The target is the ribosomal silencing factor RsfS from Planctomycetota, a member of a protein family that keeps ribosomal subunits from joining. Its binding site combined a largely nonpolar stretch of beta sheet with a neighboring helical segment and loops bearing polar and charged groups.

Target sequence: MAKKPNEEARIFSLAAAKIAQETHCADVVVLDLQGMSPATDFFVVATGTSNRQMRTVCDEVSQVAREQGFQKYGRAGYEEAKWILLDFVDVVFHVFDEEARAYYDLENLWPDAEQLDVPPHTEPEMPDSEDQSD

The binder was a 73-residue miniprotein that met this site with two helices and the loop between them.

Starting binder sequence: RIEEARRQMEELVERLREVGEELVAGAESEEGGEEADDAFKERLAALFDNFIQMIQVNFANFVVRVRAAKANN

This is the structural model for those sequences.
């Protein structure tokens, strides 16, 4: 039987995804793996375009994790910045360079997993709407 | 089709083993800058084993679908 939803991990996952978007990472995805993976409840996956950007987003996600009480178990790949992995136990944050993101295609390992809707970094939407036709 | 997909699957599995070993060897503690303990290294290895398992499961499901399509002919 699937366990009850892990709402704190879901909230943290969405916060980490938001940080990646605000740091200008591309293709940010949150996967809900609850009931599908024994290792974790959520993945956050992002693509960075420079080593500095990738390390920066990881530092910022780690800071927010401390503030929200998500203990980081460890990290890997931080210096090489090809695939950086931050393990928060119930959430694993991944940032890839463009080549690694495309090659490993990590989010498609679980084709049936729900991808959570991550609100994009929005510009002011007013005053002009897109429905001027009609 | 199956044979090309099998070759691609085997290549990805081998690359994941290689990168997984590299990441485990360089794994860092919570604070960074220090070598991670054995428990974190074991957890990281388990994550990569799960990635590999899912690749193999997805390949097995592909073979089942190809067989089902062949049976319809």
């Amino acid at each position: 039987m699937a366990k009850k939803p892990n709402e704190e991990a879901r909230i943290f996952s969405l916060a980490a995804a938001k940080i990646a978007q605000e740091t200008h990472c591309a293709d940010v995805v949150v996967l809900d793996l609850q009931g599908m993976s024994p290792a974790t409840d959520f993945f956050v996956v992002a693509t960075g375009t420079s080593n500095r950007q990738m390390r920066t987003v990881c530092d910022e996600v780690s800071q927010v994790a401390r503030e929200q009480g998500f203990q980081k178990y460890g990290r890997a790949g931080y210096e090489e910045a090809k695939w950086i992995l931050l393990d928060f136990v119930d959430v694993v944050f991944h940032v890839f360079d463009e080549e690694a993101r495309a090659y490993y295609d990590l989010e498609n390992l679980w084709p049936d997993a729900e991808q959570l809707d991550v609100p994009p970094h929005t510009e002011p939407e007013m005053p002009d709407s897109e429905d001027q036709s009609d | 089709r199956i044979e090309e997909a099998r070759r691609q699957m085997e290549e990805l599995v081998e690359r994941l083993r290689e990168v997984g070993e590299e990441l485990v060897a360089g794994a860092e503690s919570e604070e960074g800058g220090e070598e991670a303990d054995d428990a974190f290294k074991e957890r990281l290895a388990a994550l990569f084993d799960n990635f590999i398992q899912m690749i193999q499961v997805n390949f097995a499901n592909f073979v089942v679908r190809v067989r089902a399509a062949k049976a319809n002919n």

Every structure and binding outcome described here was computed, not measured. Each trial applied swaps to the best binder so far, called the reference, and was judged against it. Because the swaps came in pairs, their separate effects could only be inferred.

The first trial combined Arg15Val with Arg43Ile and came out far behind the starting design in the prediction. Arg15, on the binder's first helix, had rested against target Tyr103. Arg43, on the second, had formed a salt bridge with target Asp87 and hydrogen bonds to the backbone of target Ala39 and Val89. The variant could not be placed reliably on the target. Isoleucine has neither a charge nor side-chain donors, so losing that polar network was a plausible cause.

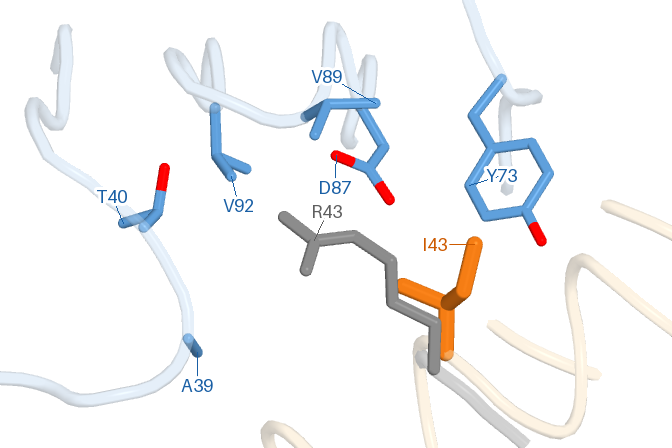
The Arg43Ile swap is overlaid on the reference pose near target Ala39, Asp87 and Val89, with the old side chain gray, the new one orange and target residues blue. The close-ups each come from a single predicted structure, whose polar contacts are dashed; only those that persist from model to model count as bonds in the text.

Ser29Leu with Leu47Lys brought a large predicted loss. In the binder, loop residue Ser29 had only grazed target Arg75, while Leu47 on the second helix had leaned on target Ala39. No dependable binding mode emerged. Lysine probably brought a charge into a sheltered spot, where shedding its surrounding water would be costly.

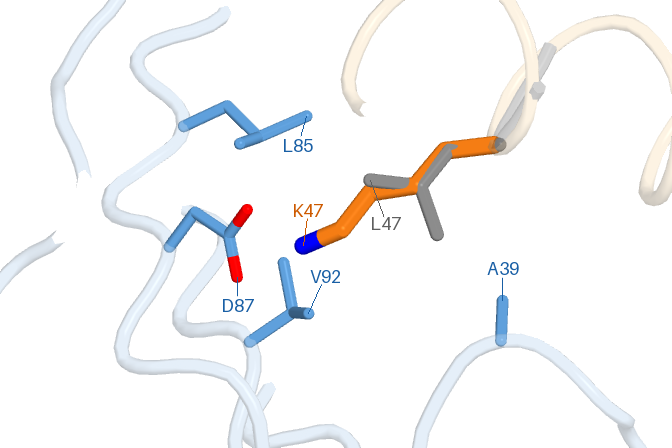
Leu47Lys is superimposed on the reference pose beside target Ala39, Leu85, Asp87 and Val92.

The pairing of Glu28Gln and Phe48Lys was predicted to bind far worse. Binder Glu28 had linked the loop to target Arg75 through a salt bridge and a backbone hydrogen bond, and binder Phe48 had lain against target Trp83. The new arrangement was too uncertain to read. Glutamine gave up the charge needed for the bridge, and lysine was likely a poor substitute for a ring in nonpolar packing.

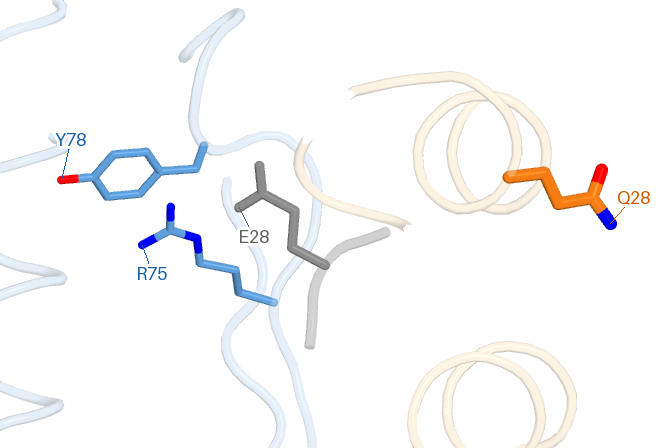
Glu28Gln is drawn on the reference pose with target Arg75 and Tyr78.

Phe40Ile and Arg43Tyr together were expected to reduce affinity sharply. The binder's Phe40 had covered target Tyr73, Gly74, Arg75 and Asp87, and Arg43 had shared part of that surface. The modelled variant found no convincing position. Tyrosine can donate a hydrogen bond but cannot replace arginine's charge, and the smaller isoleucine may have added to the damage.

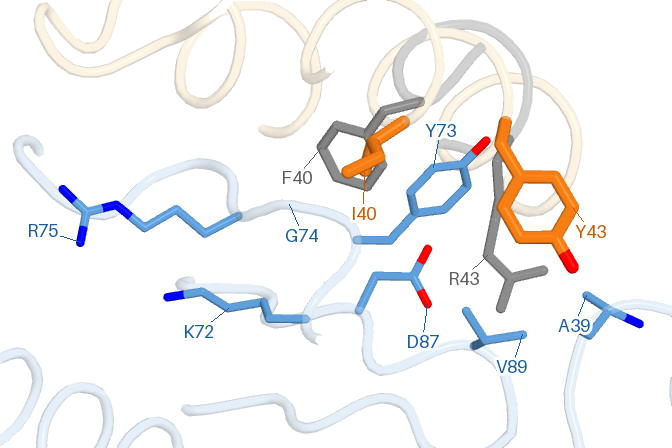
Arg43Tyr and Phe40Ile are overlaid on the reference pose near target Tyr73, Gly74, Arg75 and Asp87.

Leu47Met with Ile55Ala, both on the second helix, gave a predicted gain. Where the leucine had touched target Ala39, Met47 reached target Val92 in the sheet. Ala55 kept only a trace of isoleucine's contact with target Leu109. Elsewhere, binder Asn58 settled against target Pro111, while binder Leu12 left target Tyr103. Methionine's long, flexible chain may have fitted the sheet better, though the alanine could also have let the helix settle. Both swaps entered the reference.

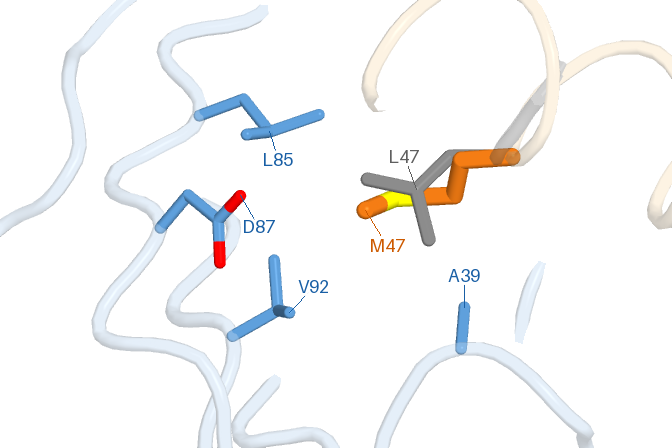
Leu47Met is shown among target Ala39, Leu85, Asp87 and Val92.

A variant carrying Glu30Trp and Phe51Asp fell far behind this new reference in the prediction. Binder Glu30 had lain along target Lys72, and binder Phe51 had nestled among target Phe43, Trp83, Leu106, Leu109 and Trp110. No trustworthy complex was obtained. A short, charged aspartate would leave that oily pocket unfilled and be poorly solvated there, making it the likelier culprit.

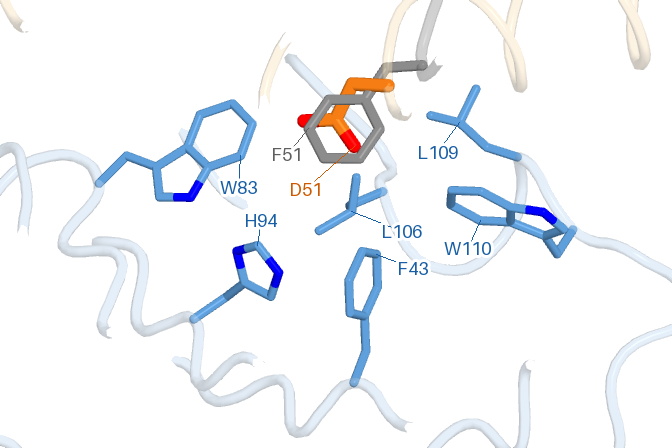
Phe51Asp is placed on the reference pose amid target Phe43, Trp83, Leu106, Leu109 and Trp110.

Val19Pro plus Asn50Gly was predicted to diminish binding. On the first helix, Val19 had touched target Trp83 and Tyr104, but proline kept only the tyrosine. On the second, glycine gave up asparagine's faint contacts with target Ser37, Pro38 and Trp110. Proline and glycine both tend to destabilize helices, so a less stable scaffold may have compounded the lost packing.

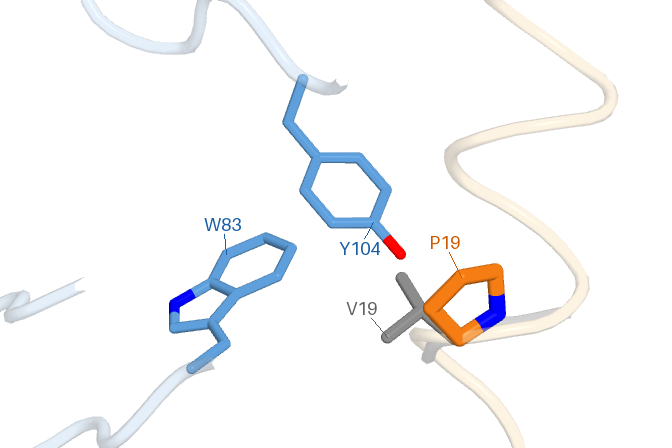
Val19Pro appears next to target Trp83 and Tyr104.

Leu12Gln and Lys70Glu left predicted binding about the same. At binder position 12, nonpolar contact with target Tyr104 gave way to a hydrogen bond to that residue's backbone, apparently an even exchange. Binder position 70 made no lasting contact with either charge. Neither swap was kept.

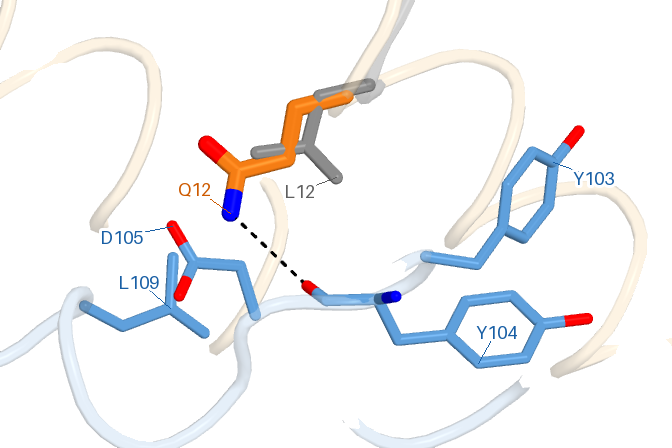
Leu12Gln is shown with target Tyr103, Tyr104, Asp105 and Leu109.

With Leu12Phe and Glu28Asp, the prediction was again roughly level. The larger Phe12 spread from target Tyr104 to target Tyr103 and Leu109. The shorter Asp28 retained the backbone hydrogen bond to target Arg75 but lost the salt bridge and packing, while binder Glu30 gained a salt bridge to target Lys72. These changes may have cancelled, or each may have mattered little. The reference stood.

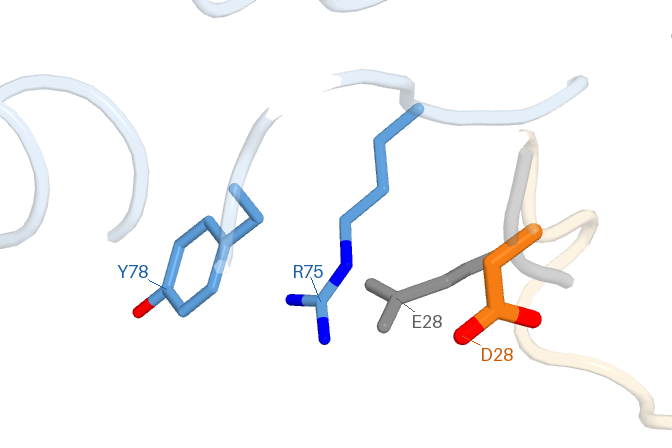
Glu28Asp appears alongside target Arg75 and Tyr78.

Arg15Lys with Phe40Arg produced a predicted loss. Lys15 still lay against target Tyr103 and Tyr104 but lacked the hydrogen bonds that arginine had made to the former. Arg40 bonded to the backbone of target Tyr73, yet lost the ring's contacts with target Arg75 and Asp87. Lysine may have been unable to mimic arginine's broad, flat donor group, and a positive charge near target Arg75 may also have been unfavorable.

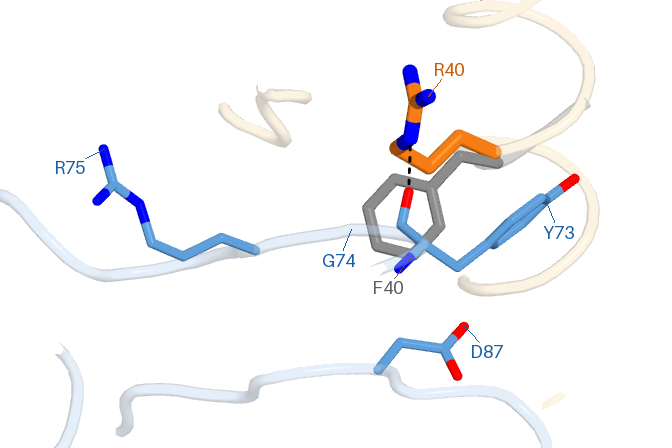
Phe40Arg is drawn with target Tyr73, Gly74, Arg75 and Asp87.

The combination of Phe40Leu and Asn50Tyr was predicted to bind better. Leu40 covered less than phenylalanine had, keeping target Tyr73 and Gly74. Tyr50 turned glancing contacts into packing against target Ser37, Pro38 and Trp110, with hydrogen bonds to that tryptophan and to the backbone of target Met36. In the binder's loop, Glu30 gained a salt bridge to target Lys72 and a backbone hydrogen bond to target Tyr73. This trial alone could not apportion the credit, and both swaps were carried forward.

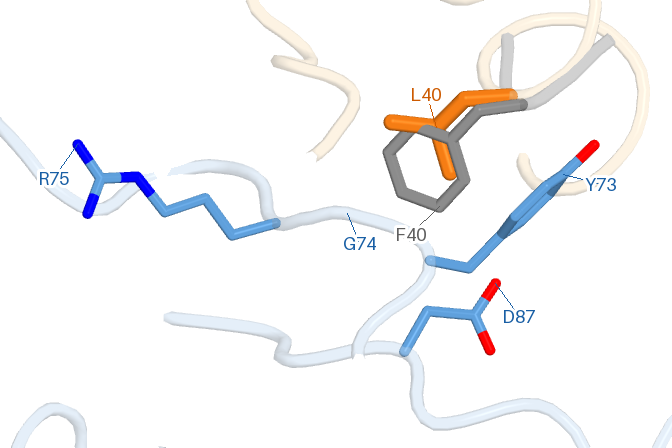
Phe40Leu is shown beside target Tyr73, Gly74, Arg75 and Asp87.

Asp38Gln, together with the reversal Tyr50Asn, came out ahead in the prediction and became the reference. Binder position 38 had no stable target contact before or after, and Asn50 surrendered the tyrosine's packing and hydrogen bonds. Those local changes did not explain the gain. Elsewhere, binder Leu16 picked up target Tyr104 and binder Met54 regained target Leu109, and glutamine generally suits a helix better than aspartate does. The tyrosine had proved dispensable here, a reminder that a richer set of contacts need not mean a better design.

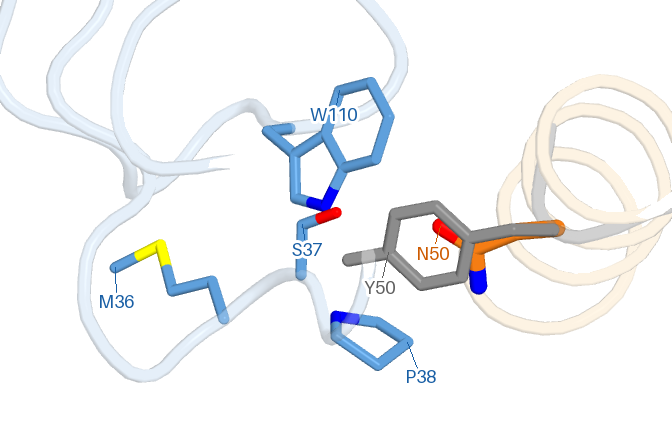
Tyr50Asn appears with target Met36, Ser37, Pro38 and Trp110.

Arg43Val and Asn58Val were expected to reduce affinity greatly. Valine could reproduce neither the arginine's bonds to target Asp87, Ala39 and Val89 nor the asparagine's hydrogen bond to the backbone of target Leu109. The variant's placement was unreliable. Replacing binder Arg43 with isoleucine, tyrosine or valine had now accompanied a large predicted loss each time, which strongly implicated it, although it was never changed alone.

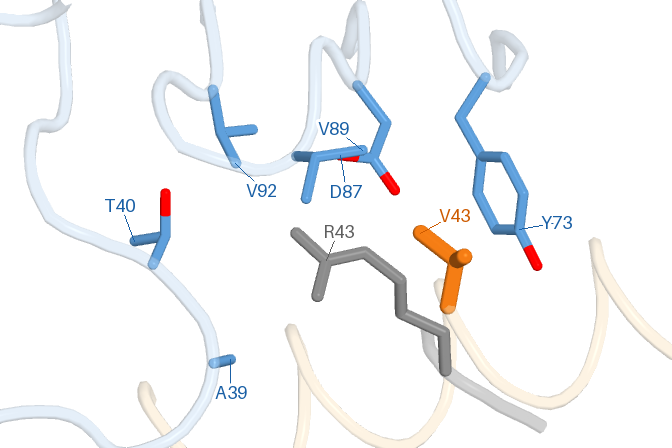
Arg43Val is superimposed on the reference pose near target Ala39, Tyr73, Asp87 and Val89.

For Phe51Met with Asn58Ile, the predicted loss was also large. Met51 stayed in the nonpolar pocket but no longer reached target Trp110. Ile58 still touched target Pro111 but could not bond to the backbone of target Leu109. Binder Arg15 also lost its hydrogen bond to target Tyr103. Hydrophobicity alone seemed insufficient, perhaps because the pocket favored a ring and its rim a hydrogen-bond donor.

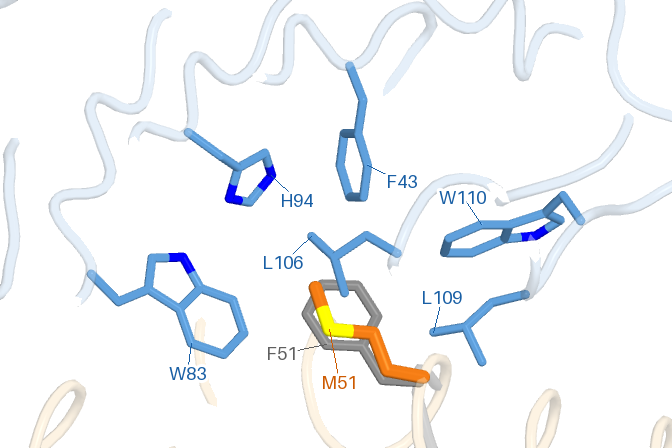
Phe51Met is shown among target Phe43, Trp83, Leu106, Leu109 and Trp110.

Leu12Val with Phe51Tyr was predicted to bind worse. The shorter Val12 lost touch with target Tyr104, as did binder Leu16. Tyr51 preserved the phenylalanine's contacts and added a hydrogen bond to target His94. That bond may not have repaid the cost of burying a hydroxyl, or the looser first helix may have been responsible.

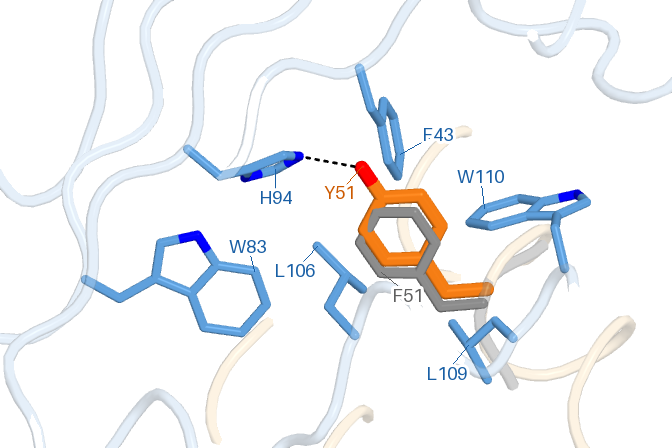
Phe51Tyr is drawn with target Phe43, Trp83, His94 and Trp110.

Glu28Phe and Phe48Trp came out far behind in the prediction. Phe28 kept the backbone hydrogen bond to target Arg75 but forfeited the salt bridge. Trp48 retained target Trp83 and added target Leu85. The contacts did not readily explain so large a drop, since the Asp28 variant had lost the same bridge and stayed level. Crowding by tryptophan or an exposed ring on the loop might have contributed.

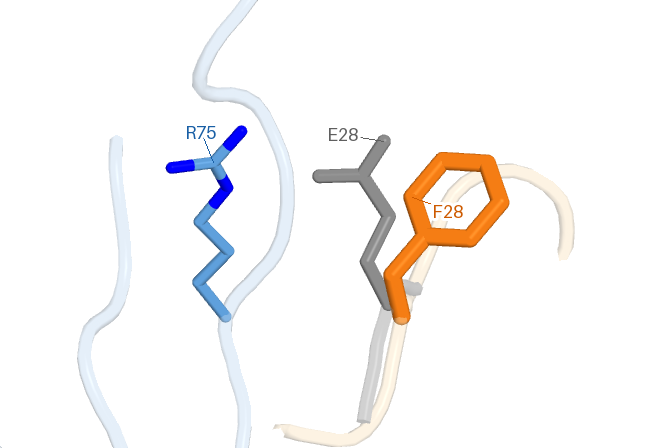
Glu28Phe appears beside target Arg75.

Arg15Pro paired with Ala39Leu was predicted to diminish binding. Pro15 still touched target Tyr103 but lost arginine's hydrogen bond to that residue's backbone and its contact with target Tyr104. Binder position 39 merely brushed target Tyr73 as either alanine or leucine. The proline, which could also have distorted the first helix, was the more probable cause, and the reference was retained.

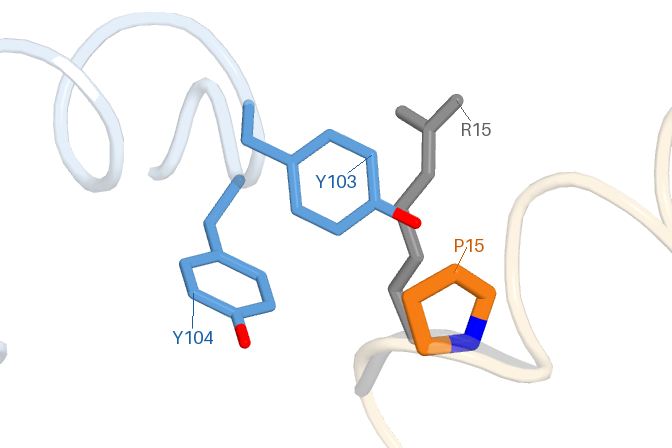
Arg15Pro is shown with target Tyr103 and Tyr104.

The best design overall carried Asp38Gln, Phe40Leu, Leu47Met and Ile55Ala. It was predicted to bind far better than the starting design, and its interface was modelled with confidence.

Final binder sequence: RIEEARRQMEELVERLREVGEELVAGAESEEGGEEADQALKERLAAMFDNFIQMAQVNFANFVVRVRAAKANN

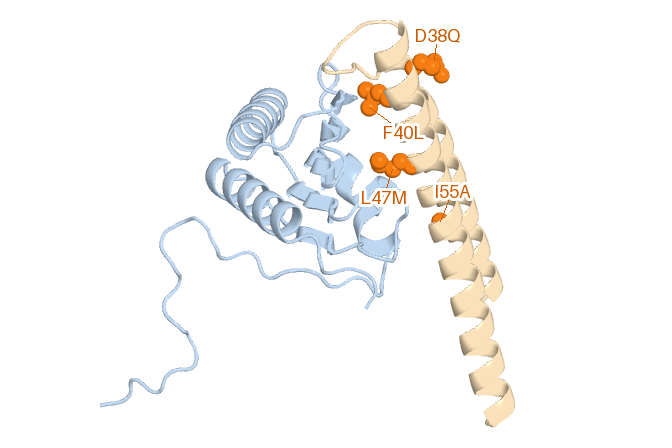
The whole final complex is shown with the target pale blue, the binder pale orange and the side chains that differ from the start as orange spheres.

For this target, the predictions favored a nonpolar center bordered by well-placed polar groups. At the center, binder Phe51 filled the pocket around target Phe43, Trp83 and Trp110, and no variant with aspartate, methionine or tyrosine there matched it. The binder's Leu16, Val19, Leu23 and Phe48 gathered around target Trp83, with Leu44 against target Leu85. The favored background also had leucine at binder position 40, glutamine at 38, alanine at 55 and a flexible methionine at 47, which met target Phe43 in the final model.

At the border, the predictions favored arginine at binder position 43 for target Asp87 and nearby backbone, arginine at 15 for target Tyr103, and asparagine at 58 for the backbone of target Leu109. Glutamates at binder positions 28 and 30 complemented target Arg75 and Lys72, while positions 12 and 50 allowed some variety. Judging from paired swaps, the changes to avoid were charges at binder positions 47, 48 or 51, loss of Arg43 or Asn58, proline within the first helix, and possibly extra bulk at 48.